How can a small protein cover a surface where greasy side chains sit beside charged ones and exposed backbone? The site on this bacterial winged helix family transcriptional regulator mixes all three, and any polar group that a binder buries needs a partner to replace the water it loses.

Target sequence: MGKVMILSFSEDEEDVCQRMLQIISESPRFEGCNVLQVEKHLSIGGMKLNLAEKNVVIHGAEVMLTNREFEILYLLAQSPGRVFSKEQIYDIVWQEPYSGDYNIVMSHIRHIREKIEDNPGKPLYCRTAN

Starting minibinder, 66 residues: SPSDAELLAMIQARRDEATASGGVSPLEQIMADLAAFTDVMEEAGFDFDALDKLLFGDDGYDYDDQ

The two are predicted to dock like this:
């Protein structure tokens, strides 16, 4: 009867994980290794972003973002102290030529701000009549 | 009007001023970044409503971002 081993590695244990995979790869009779990529969740304060599902939860409430909005927010959340230019954001997120200026990024940033600033615990209707 | 480099510097300065008190959570830092981007651009004369109308039509929805 064979044995099954399930190991979980944190991000700071990646070197241990790679060493174990190297040992397994050097054993040609061993066929039963599956590496499951655990979905990356980026948790910062009261905000949790799930990269695989492209959803965000703030203080326990899901915030509905478009794909572009999520990708921009995720980029900012990976380095909270870093300021990106609109050109950098466009190049990273859109990855395609753009013939105009990069101001489409600023429109998406405004939409993100509106959706996040009025979520959770702040009813949208109380801020503006329109 | 400010260059792109000047706008970036103004955005960073606005964000740094908003978080200068310390003890700012990472979520509050993200909110300060978003506010700095939009507030600095509006102060420089950028019309977000006109851009939304040009890019996405009168309802402001990005149908291409599906």
């Amino acid at each position: 009867m064979g044995k099954v081993m399930i190991l979980s590695f944190s991000e700071d244990e990646e070197d241990v994980c790679q060493r174990m995979l190297q040992i397994i790869s050097e054993s040609p009779r061993f066929e039963g290794c599956n590496v499951l990529q655990v979905e990356k969740h980026l948790s910062i304060g009261g905000m949790k972003l799930n990269l695989a599902e492209k959803n965000v939860v703030i203080h326990g409430a899901e915030v509905m973002l478009t794909n572009r909005e999520f990708e921009i927010l995720y980029l900012l959340a990976q380095s909270p102290g870093r300021v990106f230019s609109k050109e950098q954001i466009y190049d990273i997120v859109w990855q395609e030529p753009y013939s105009g200026d990069y101001n489409i990024v600023m429109s998406h940033i405004r939409h993100i701000r509106e959706k996040i600033e009025d979520n959770p615990g702040k009813p949208l209707y109380c801020r503006t009549a329109n | 009007s400010p260059s792109d480099a000047e706008l970036l510097a103004m955005i960073q300065a606005r964000r740094d001023e908003a978080t200068a008190s310390g003890g700012v959570s990472p979520l509050e830092q993200i909110m300060a970044d978003l506010a700095a981007f939009t507030d600095v651009m509006e102060e420089a004369g950028f019309d977000f409503d006109a851009l939304d109308k040009l890019l996405f039509g009168d309802d402001g929805y990005d149908y291409d971002d599906q």

All structures and binding outcomes here come from computation, not measurement. Mutations are in the binder, and each mutant is compared with its parent, the best design so far.

## Mutant 1

Would you expect p.Ile30Phe/p.Met31Gly to help this binder engage the target? No, it is predicted to hinder engagement severely, so the parent stays.

In the parent's second helix, Ile30 rests against target Ile44, Leu76 and Ala77, and Met31 against target Ile116 and Glu117. The mutant cannot be placed reliably. Phenylalanine may crowd the site, while glycine removes a side chain and may destabilize the helix.

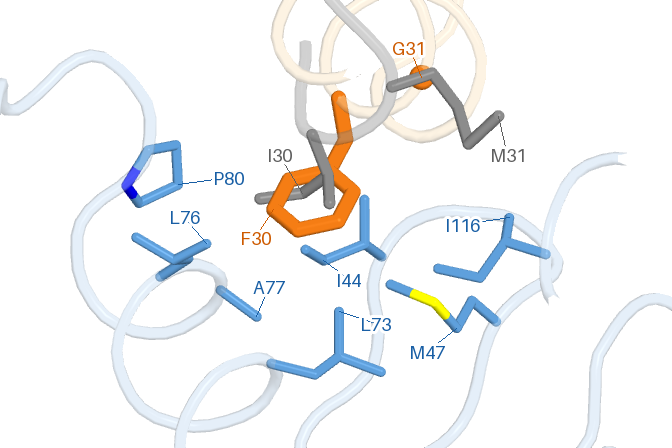
The p.Ile30Phe/p.Met31Gly site, with old side chains gray, new ones orange, and target residues, including Ile44, Leu76 and Ile116, blue. Only one of the repeated predictions is pictured each time, with dashes for its possible hydrogen bonds; only those that persist from model to model count as bonds in the text.

## Mutant 2

If we swap in p.Leu8Tyr/p.Asp33Asn, does the binder hold on any differently? Yes, its predicted hold is far better, and it becomes the parent.

Leu8, in the binder's first helix, touches only target Ser85. Tyrosine spans target Val83, Phe84 and Ser85 and hydrogen-bonds to the Val83 backbone. In the second helix, Asp33 merely grazes target Pro80 and Arg82, whereas asparagine, which can donate hydrogen bonds, bonds to both backbones. Both mutations plausibly suit this loop.

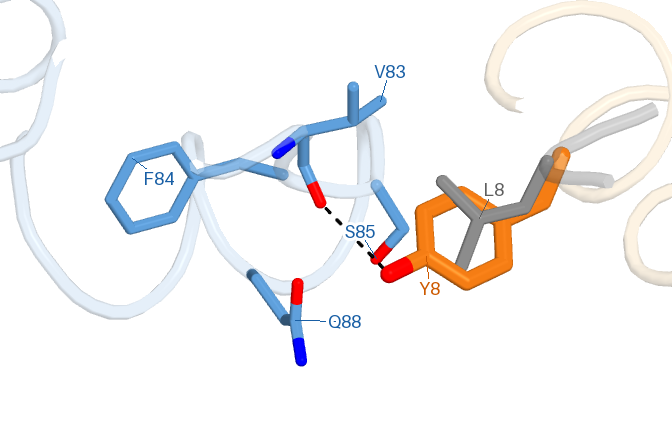
The p.Leu8Tyr site beside target Val83, Phe84 and Ser85.

## Mutant 3

Is p.Tyr8Lys/p.Leu51Lys a stronger binder than the parent, or a weaker one? A weaker one, as modelled, and it is dropped.

Binder Lys8 retains only target Ser85, giving up the ring's broad contact and hydrogen bond. In the third helix, Lys51 leaves target Ser107 but forms a salt bridge with target Asp101, apparently too little compensation.

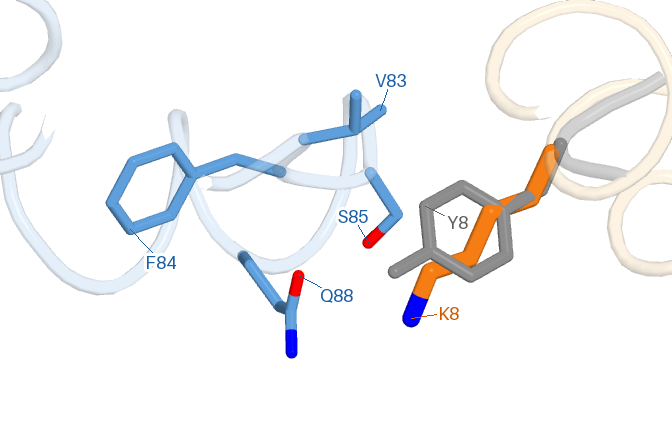
The p.Tyr8Lys site beside target Val83, Phe84 and Ser85.

## Mutant 4

Is p.Phe48His/p.Asp52Tyr worth synthesizing for tighter binding? No, it is expected to bind worse, and the parent stands.

In the binder's third helix, Asp52 hydrogen-bonds to target Ser107 and His111 and pairs with the charge of target Arg110. Tyrosine only leans on His111. Binder His48 also loses phenylalanine's contact with target Met106, so either mutation could be responsible.

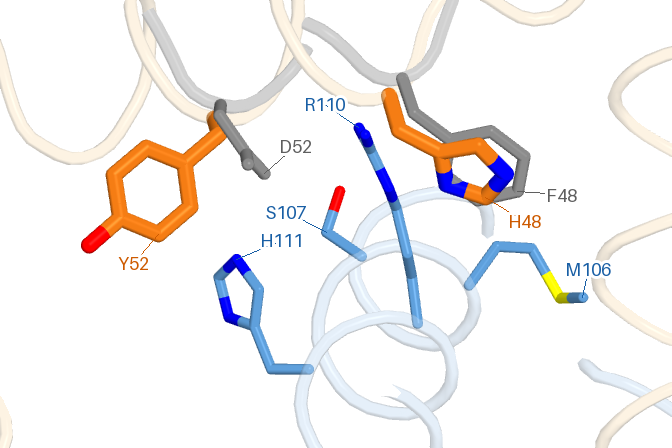
The p.Phe48His/p.Asp52Tyr sites with target Met106, Ser107, Arg110 and His111.

## Mutant 5

Does p.Asp52Tyr/p.Asp62Thr outperform the parent in binding? No, it is predicted to underperform by a wide margin and is discarded.

Binder Tyr52 again forfeits aspartate's polar network, and the salt bridge from binder Asp49 to target Arg110 disappears, although binder Glu42 gains one. Binder loop position 62 has no lasting contact before or after, so suspicion falls mainly on position 52.

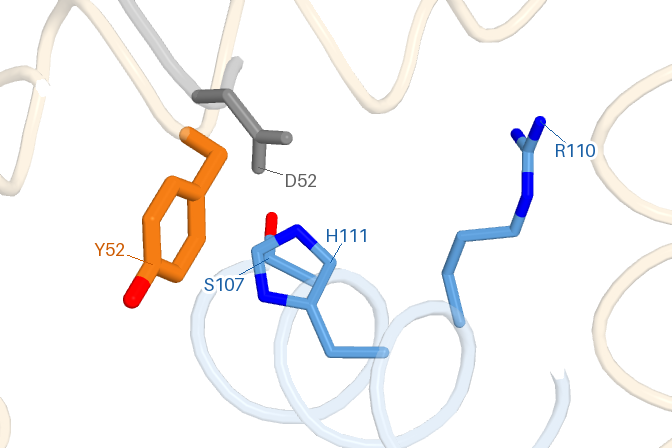
The p.Asp52Tyr site with target Ser107, Arg110 and His111.

## Mutant 6

Would you expect p.Asp39Ser/p.Phe48His to help engagement? No, modelled engagement is far poorer, and neither mutation is kept.

Serine at binder position 39, in the second helix, abandons the salt bridge to target Arg113. Binder His48 touches target Ser107 and Arg110 but again misses Met106. Losing both a charge pair and a nonpolar contact probably explains the drop.

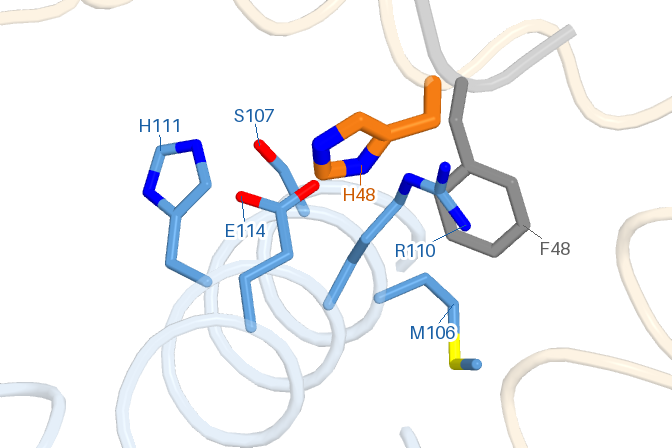
The p.Phe48His site near target Met106, Ser107 and Arg110.

## Mutant 7

With p.Arg15Phe/p.Gln29Met swapped in, does the binder hold on differently? Yes, it is predicted to hold better and becomes the parent.

Phe15, in the binder's first helix, covers target Gly81 and Val83 as arginine does, and Met29, in the second, keeps the contact with target Pro80. Both positions lose hydrogen bonds to the target Gly81 backbone, suggesting that nonpolar cover is worth more on this part of the loop.

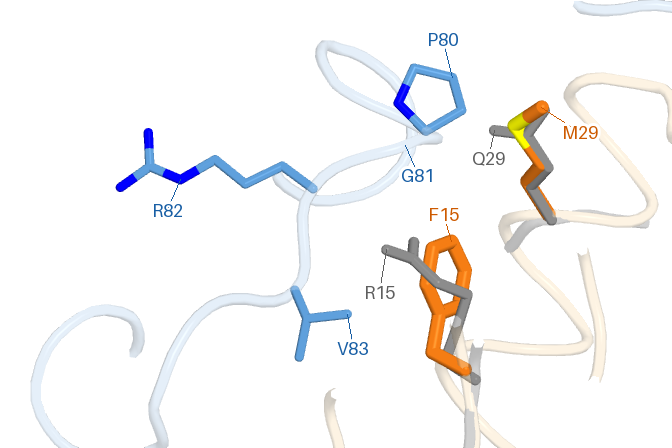
The p.Arg15Phe/p.Gln29Met sites around target Pro80, Gly81 and Val83.

## Mutant 8

Which describes p.Asp52Lys/p.Asp59Asn, stronger or weaker than the parent? Much weaker in the prediction, so the parent remains.

Binder Lys52 only brushes target His111 and puts a positive charge where aspartate pairs with target Arg110. Binder loop residue 59 makes no persistent contact in either form. As with tyrosine, losing the carboxylate at 52 is the likely cost.

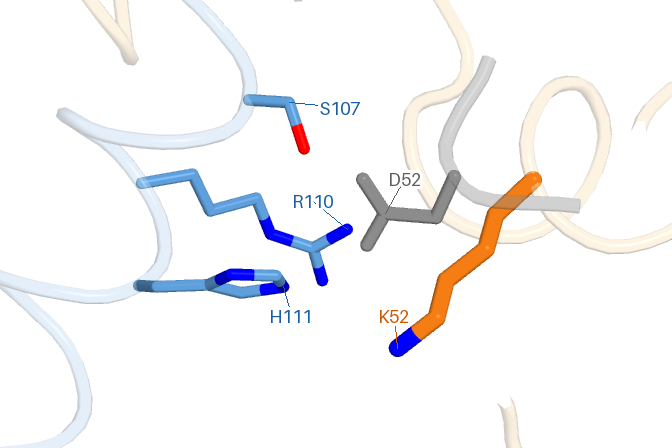
The p.Asp52Lys site with target Ser107, Arg110 and His111.

## Mutant 9

Is p.Tyr8Phe/p.Ile30Leu worth making for tighter binding? Probably not; predicted binding is about unchanged, and the parent stays.

Binder Phe8 lacks tyrosine's hydrogen bond yet still covers target Val83 through Ser85, hinting that the ring matters more than the hydroxyl. Binder Leu30 adds target Met47, Leu73 and Leu76 but leaves Pro80, while binder Leu34 and Thr38 lose packing against target Arg113. Gains and losses may cancel.

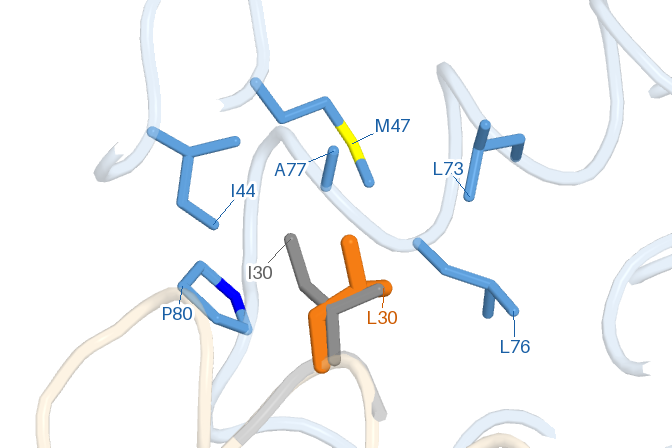
The p.Ile30Leu site among target Ile44, Met47, Leu73 and Leu76.

## Mutant 10

Is it fair to say that p.Pro26Asn/p.Leu34Trp outperforms the parent? No, its computed binding is far worse, and it is set aside.

In the binder's second helix, Asn26 still touches target Ile44 and Pro80, and Trp34 trades target Leu76 for Leu73 and Ile116. These contacts do not explain the drop. Tryptophan's bulk may strain the fit, or proline's rigidity may be missed.

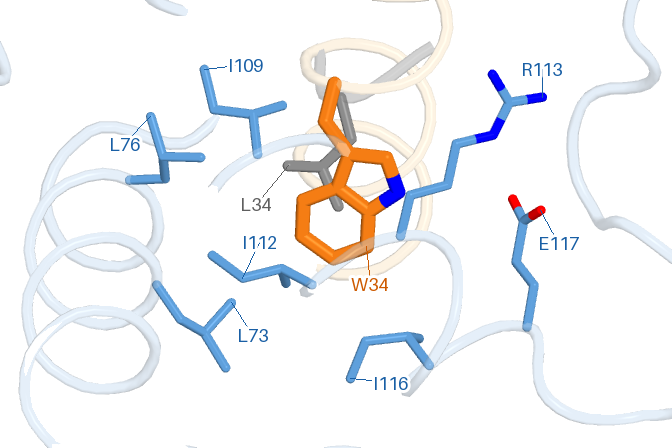
The p.Leu34Trp site among target Leu73, Ile112, Arg113 and Ile116.

## Mutant 11

Would you expect p.Glu42Arg/p.Phe46Met to help engagement? Yes, it is predicted to help, and both mutations pass into the parent.

In a binder loop, Phe46 reaches only target Asn103, whereas flexible methionine also reaches target Met106, a plausible source of the gain. Binder Glu42 has no stable contact, and its replacement sits near the like charge of target Arg113, which offers no obvious benefit.

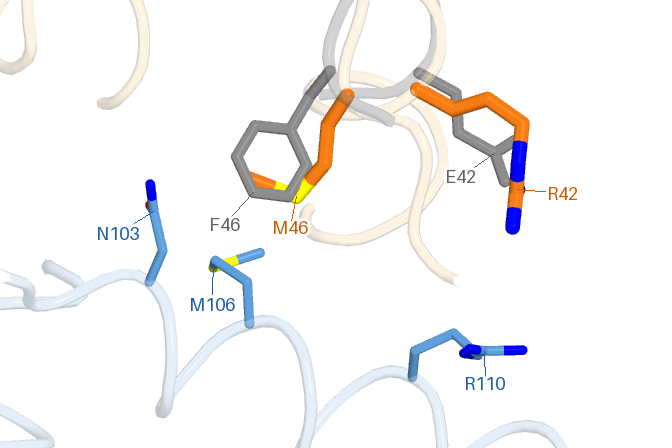
The p.Glu42Arg/p.Phe46Met sites with target Asn103, Met106 and Arg110.

## Mutant 12

If we swap in p.Ile30Met/p.Met41Leu, does the hold change? Yes, the modelled hold weakens, so the parent is retained.

Binder Met30 reaches target Met47, Leu73 and Leu76 but leaves Pro80, and binder Leu41 keeps target Met106. Elsewhere, binder Met46 loses target Asn103 and Met106, and binder Leu34 loses target Arg113. The new side chains may unsettle their neighbours.

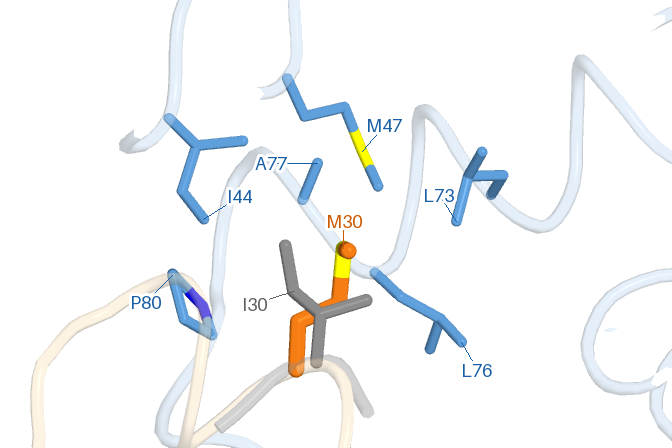
The p.Ile30Met site among target Met47, Leu73, Leu76 and Ala77.

## Mutant 13

Is p.Phe15Tyr/p.Phe37Ile stronger or weaker than the parent? Far weaker by prediction, and it goes no further.

Binder Tyr15 loses target Gly81. In the second helix, Ile37 keeps target Met106 and Ile109 but exchanges Ile89 for Ser85. Binder Asp4 also loses its salt bridge to target Lys86, and binder Asn33 its bond to target Arg82, suggesting a wider shift that either mutation could cause.

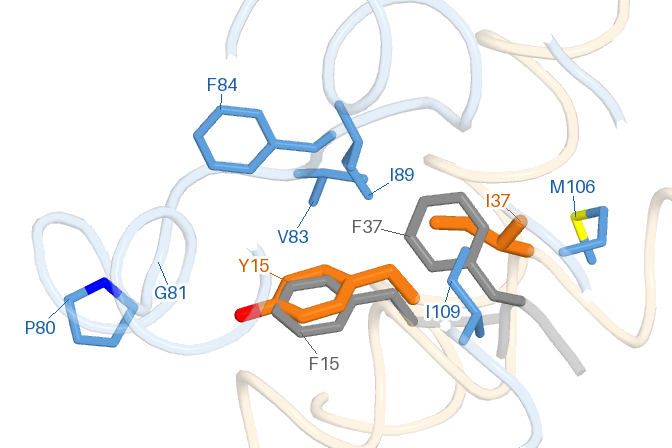
The p.Phe15Tyr/p.Phe37Ile sites with target Gly81, Val83, Ile89 and Ile109.

## Mutant 14

Is p.Pro26Arg/p.Phe48Leu worth synthesizing for a tighter grip? No, it is expected to bind far worse, and the parent stands.

No trustworthy bound arrangement emerges. In the parent, Pro26 nestles against target Ile44 and Pro80, an unpromising setting for a charge, and Phe48 lies against target Met106 and Arg110, which smaller leucine may cover poorly.

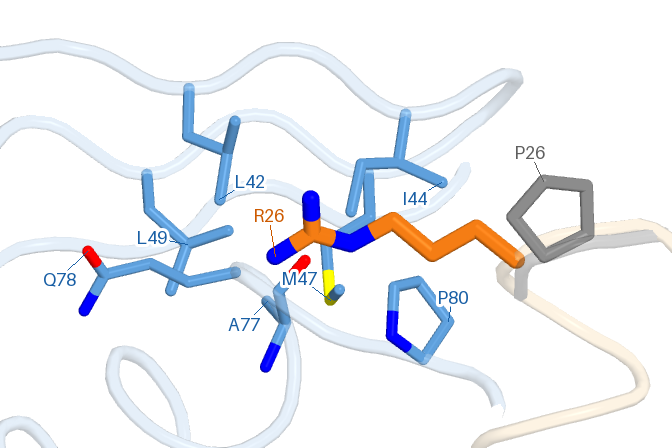
The p.Pro26Arg mutation laid onto the parent's pose, near target Ile44, Met47 and Pro80.

## Mutant 15

Does p.Asp4Arg/p.Asp62Val outperform the parent? No, its predicted binding falls far short, and it is dropped.

This complex is also too uncertain to interpret. In the binder's first helix, Arg4 would turn the attraction to target Lys86 into repulsion, despite target Glu87 nearby. Binder Asp62 only skims target His108, making position 4 the likelier, though unproven, cause.

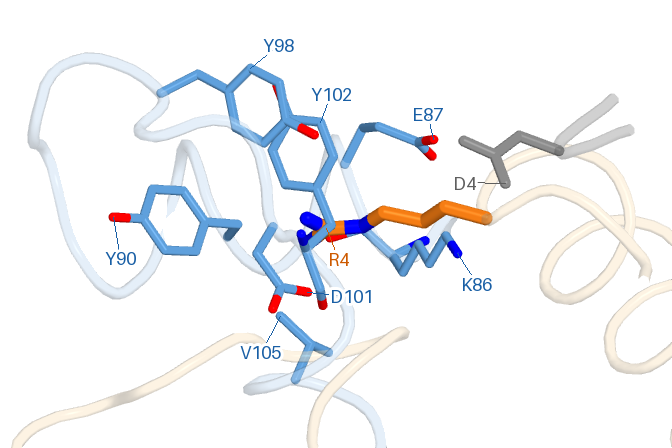
The p.Asp4Arg mutation laid onto the parent's pose, near target Lys86 and Glu87.

## Mutant 16

Would you expect p.Met10Arg/p.Phe37His to help engagement? No, computed engagement seems unaffected, and the parent stays.

Binder position 10, in the first helix, has no regular partner either way. Binder His37 loses target Ile89 but keeps Met106 and Ile109 and hydrogen-bonds to the target Phe84 backbone, which may pay for a more polar ring.

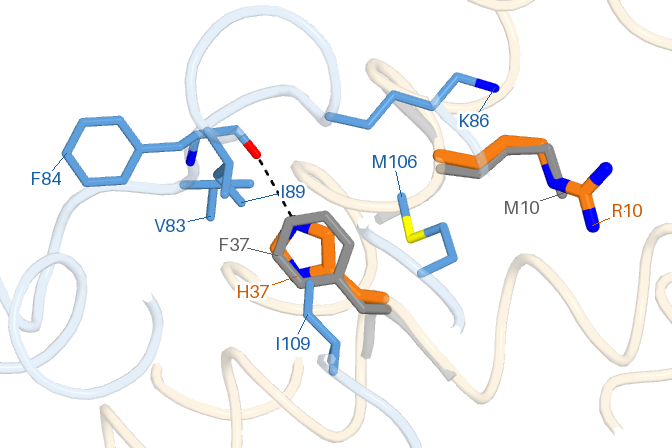
The p.Met10Arg/p.Phe37His sites with target Phe84, Ile89, Met106 and Ile109.

## Mutant 17

With p.Met31Gln/p.Phe37Met, does the binder hold on differently? Not really; the predicted hold is similar, and the parent remains.

Binder Gln31 exchanges target Ile116 for Tyr125. Binder Met37 keeps only target Ile109, which binder Leu34 now touches too. An aromatic ring at 37 thus appears dispensable.

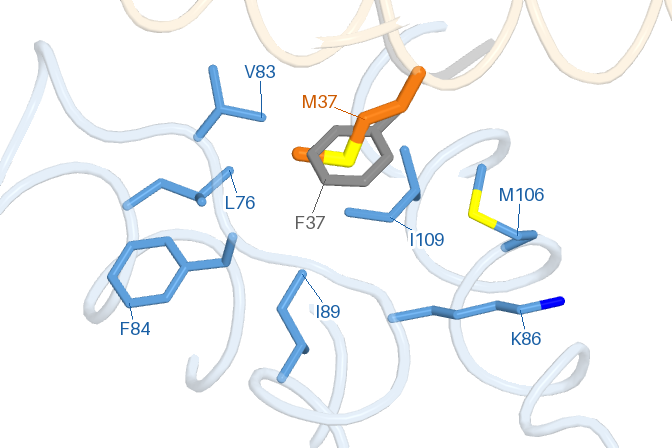
The p.Phe37Met site with target Ile89, Met106 and Ile109.

## What the target wants

The best design is mutant 11, predicted to bind far better than the start. It carries p.Leu8Tyr/p.Arg15Phe/p.Gln29Met/p.Asp33Asn/p.Glu42Arg/p.Phe46Met, and its interface is modelled with confidence.

Final sequence: SPSDAELYAMIQARFDEATASGGVSPLEMIMANLAAFTDVMREAGMDFDALDKLLFGDDGYDYDDQ

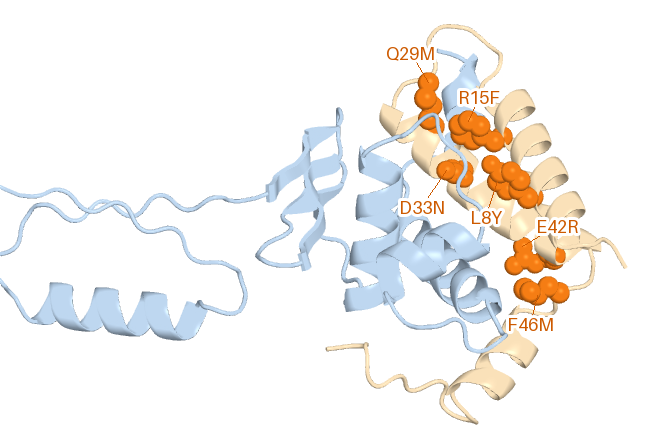
The final complex, with the target pale blue, the binder pale orange and side chains that differ from the start as orange spheres.

Because mutations come in pairs, individual preferences are inferences. Along the target loop from Pro80 to Ser85, the predictions favor aromatic rings at binder positions 8 and 15, methionine at 29 and a backbone-binding asparagine at 33.

Against the target's nonpolar patches, they favor binder Pro26, isoleucine or leucine at 30, Leu34, Met46 and Phe48. Position 37 accepts phenylalanine, histidine or methionine. The target's positive charges call for binder carboxylates: Asp4 for target Lys86, Asp39 for target Arg113, and Asp49 and especially Asp52 for target Arg110.

The predictions disfavor replacing the aspartates at 4, 39 and 52, putting large rings at 30 or 34, and using glycine at 31, isoleucine at 37, or histidine or leucine at 48. They also caution against extra nonpolar contact that comes at the expense of neighbouring interactions.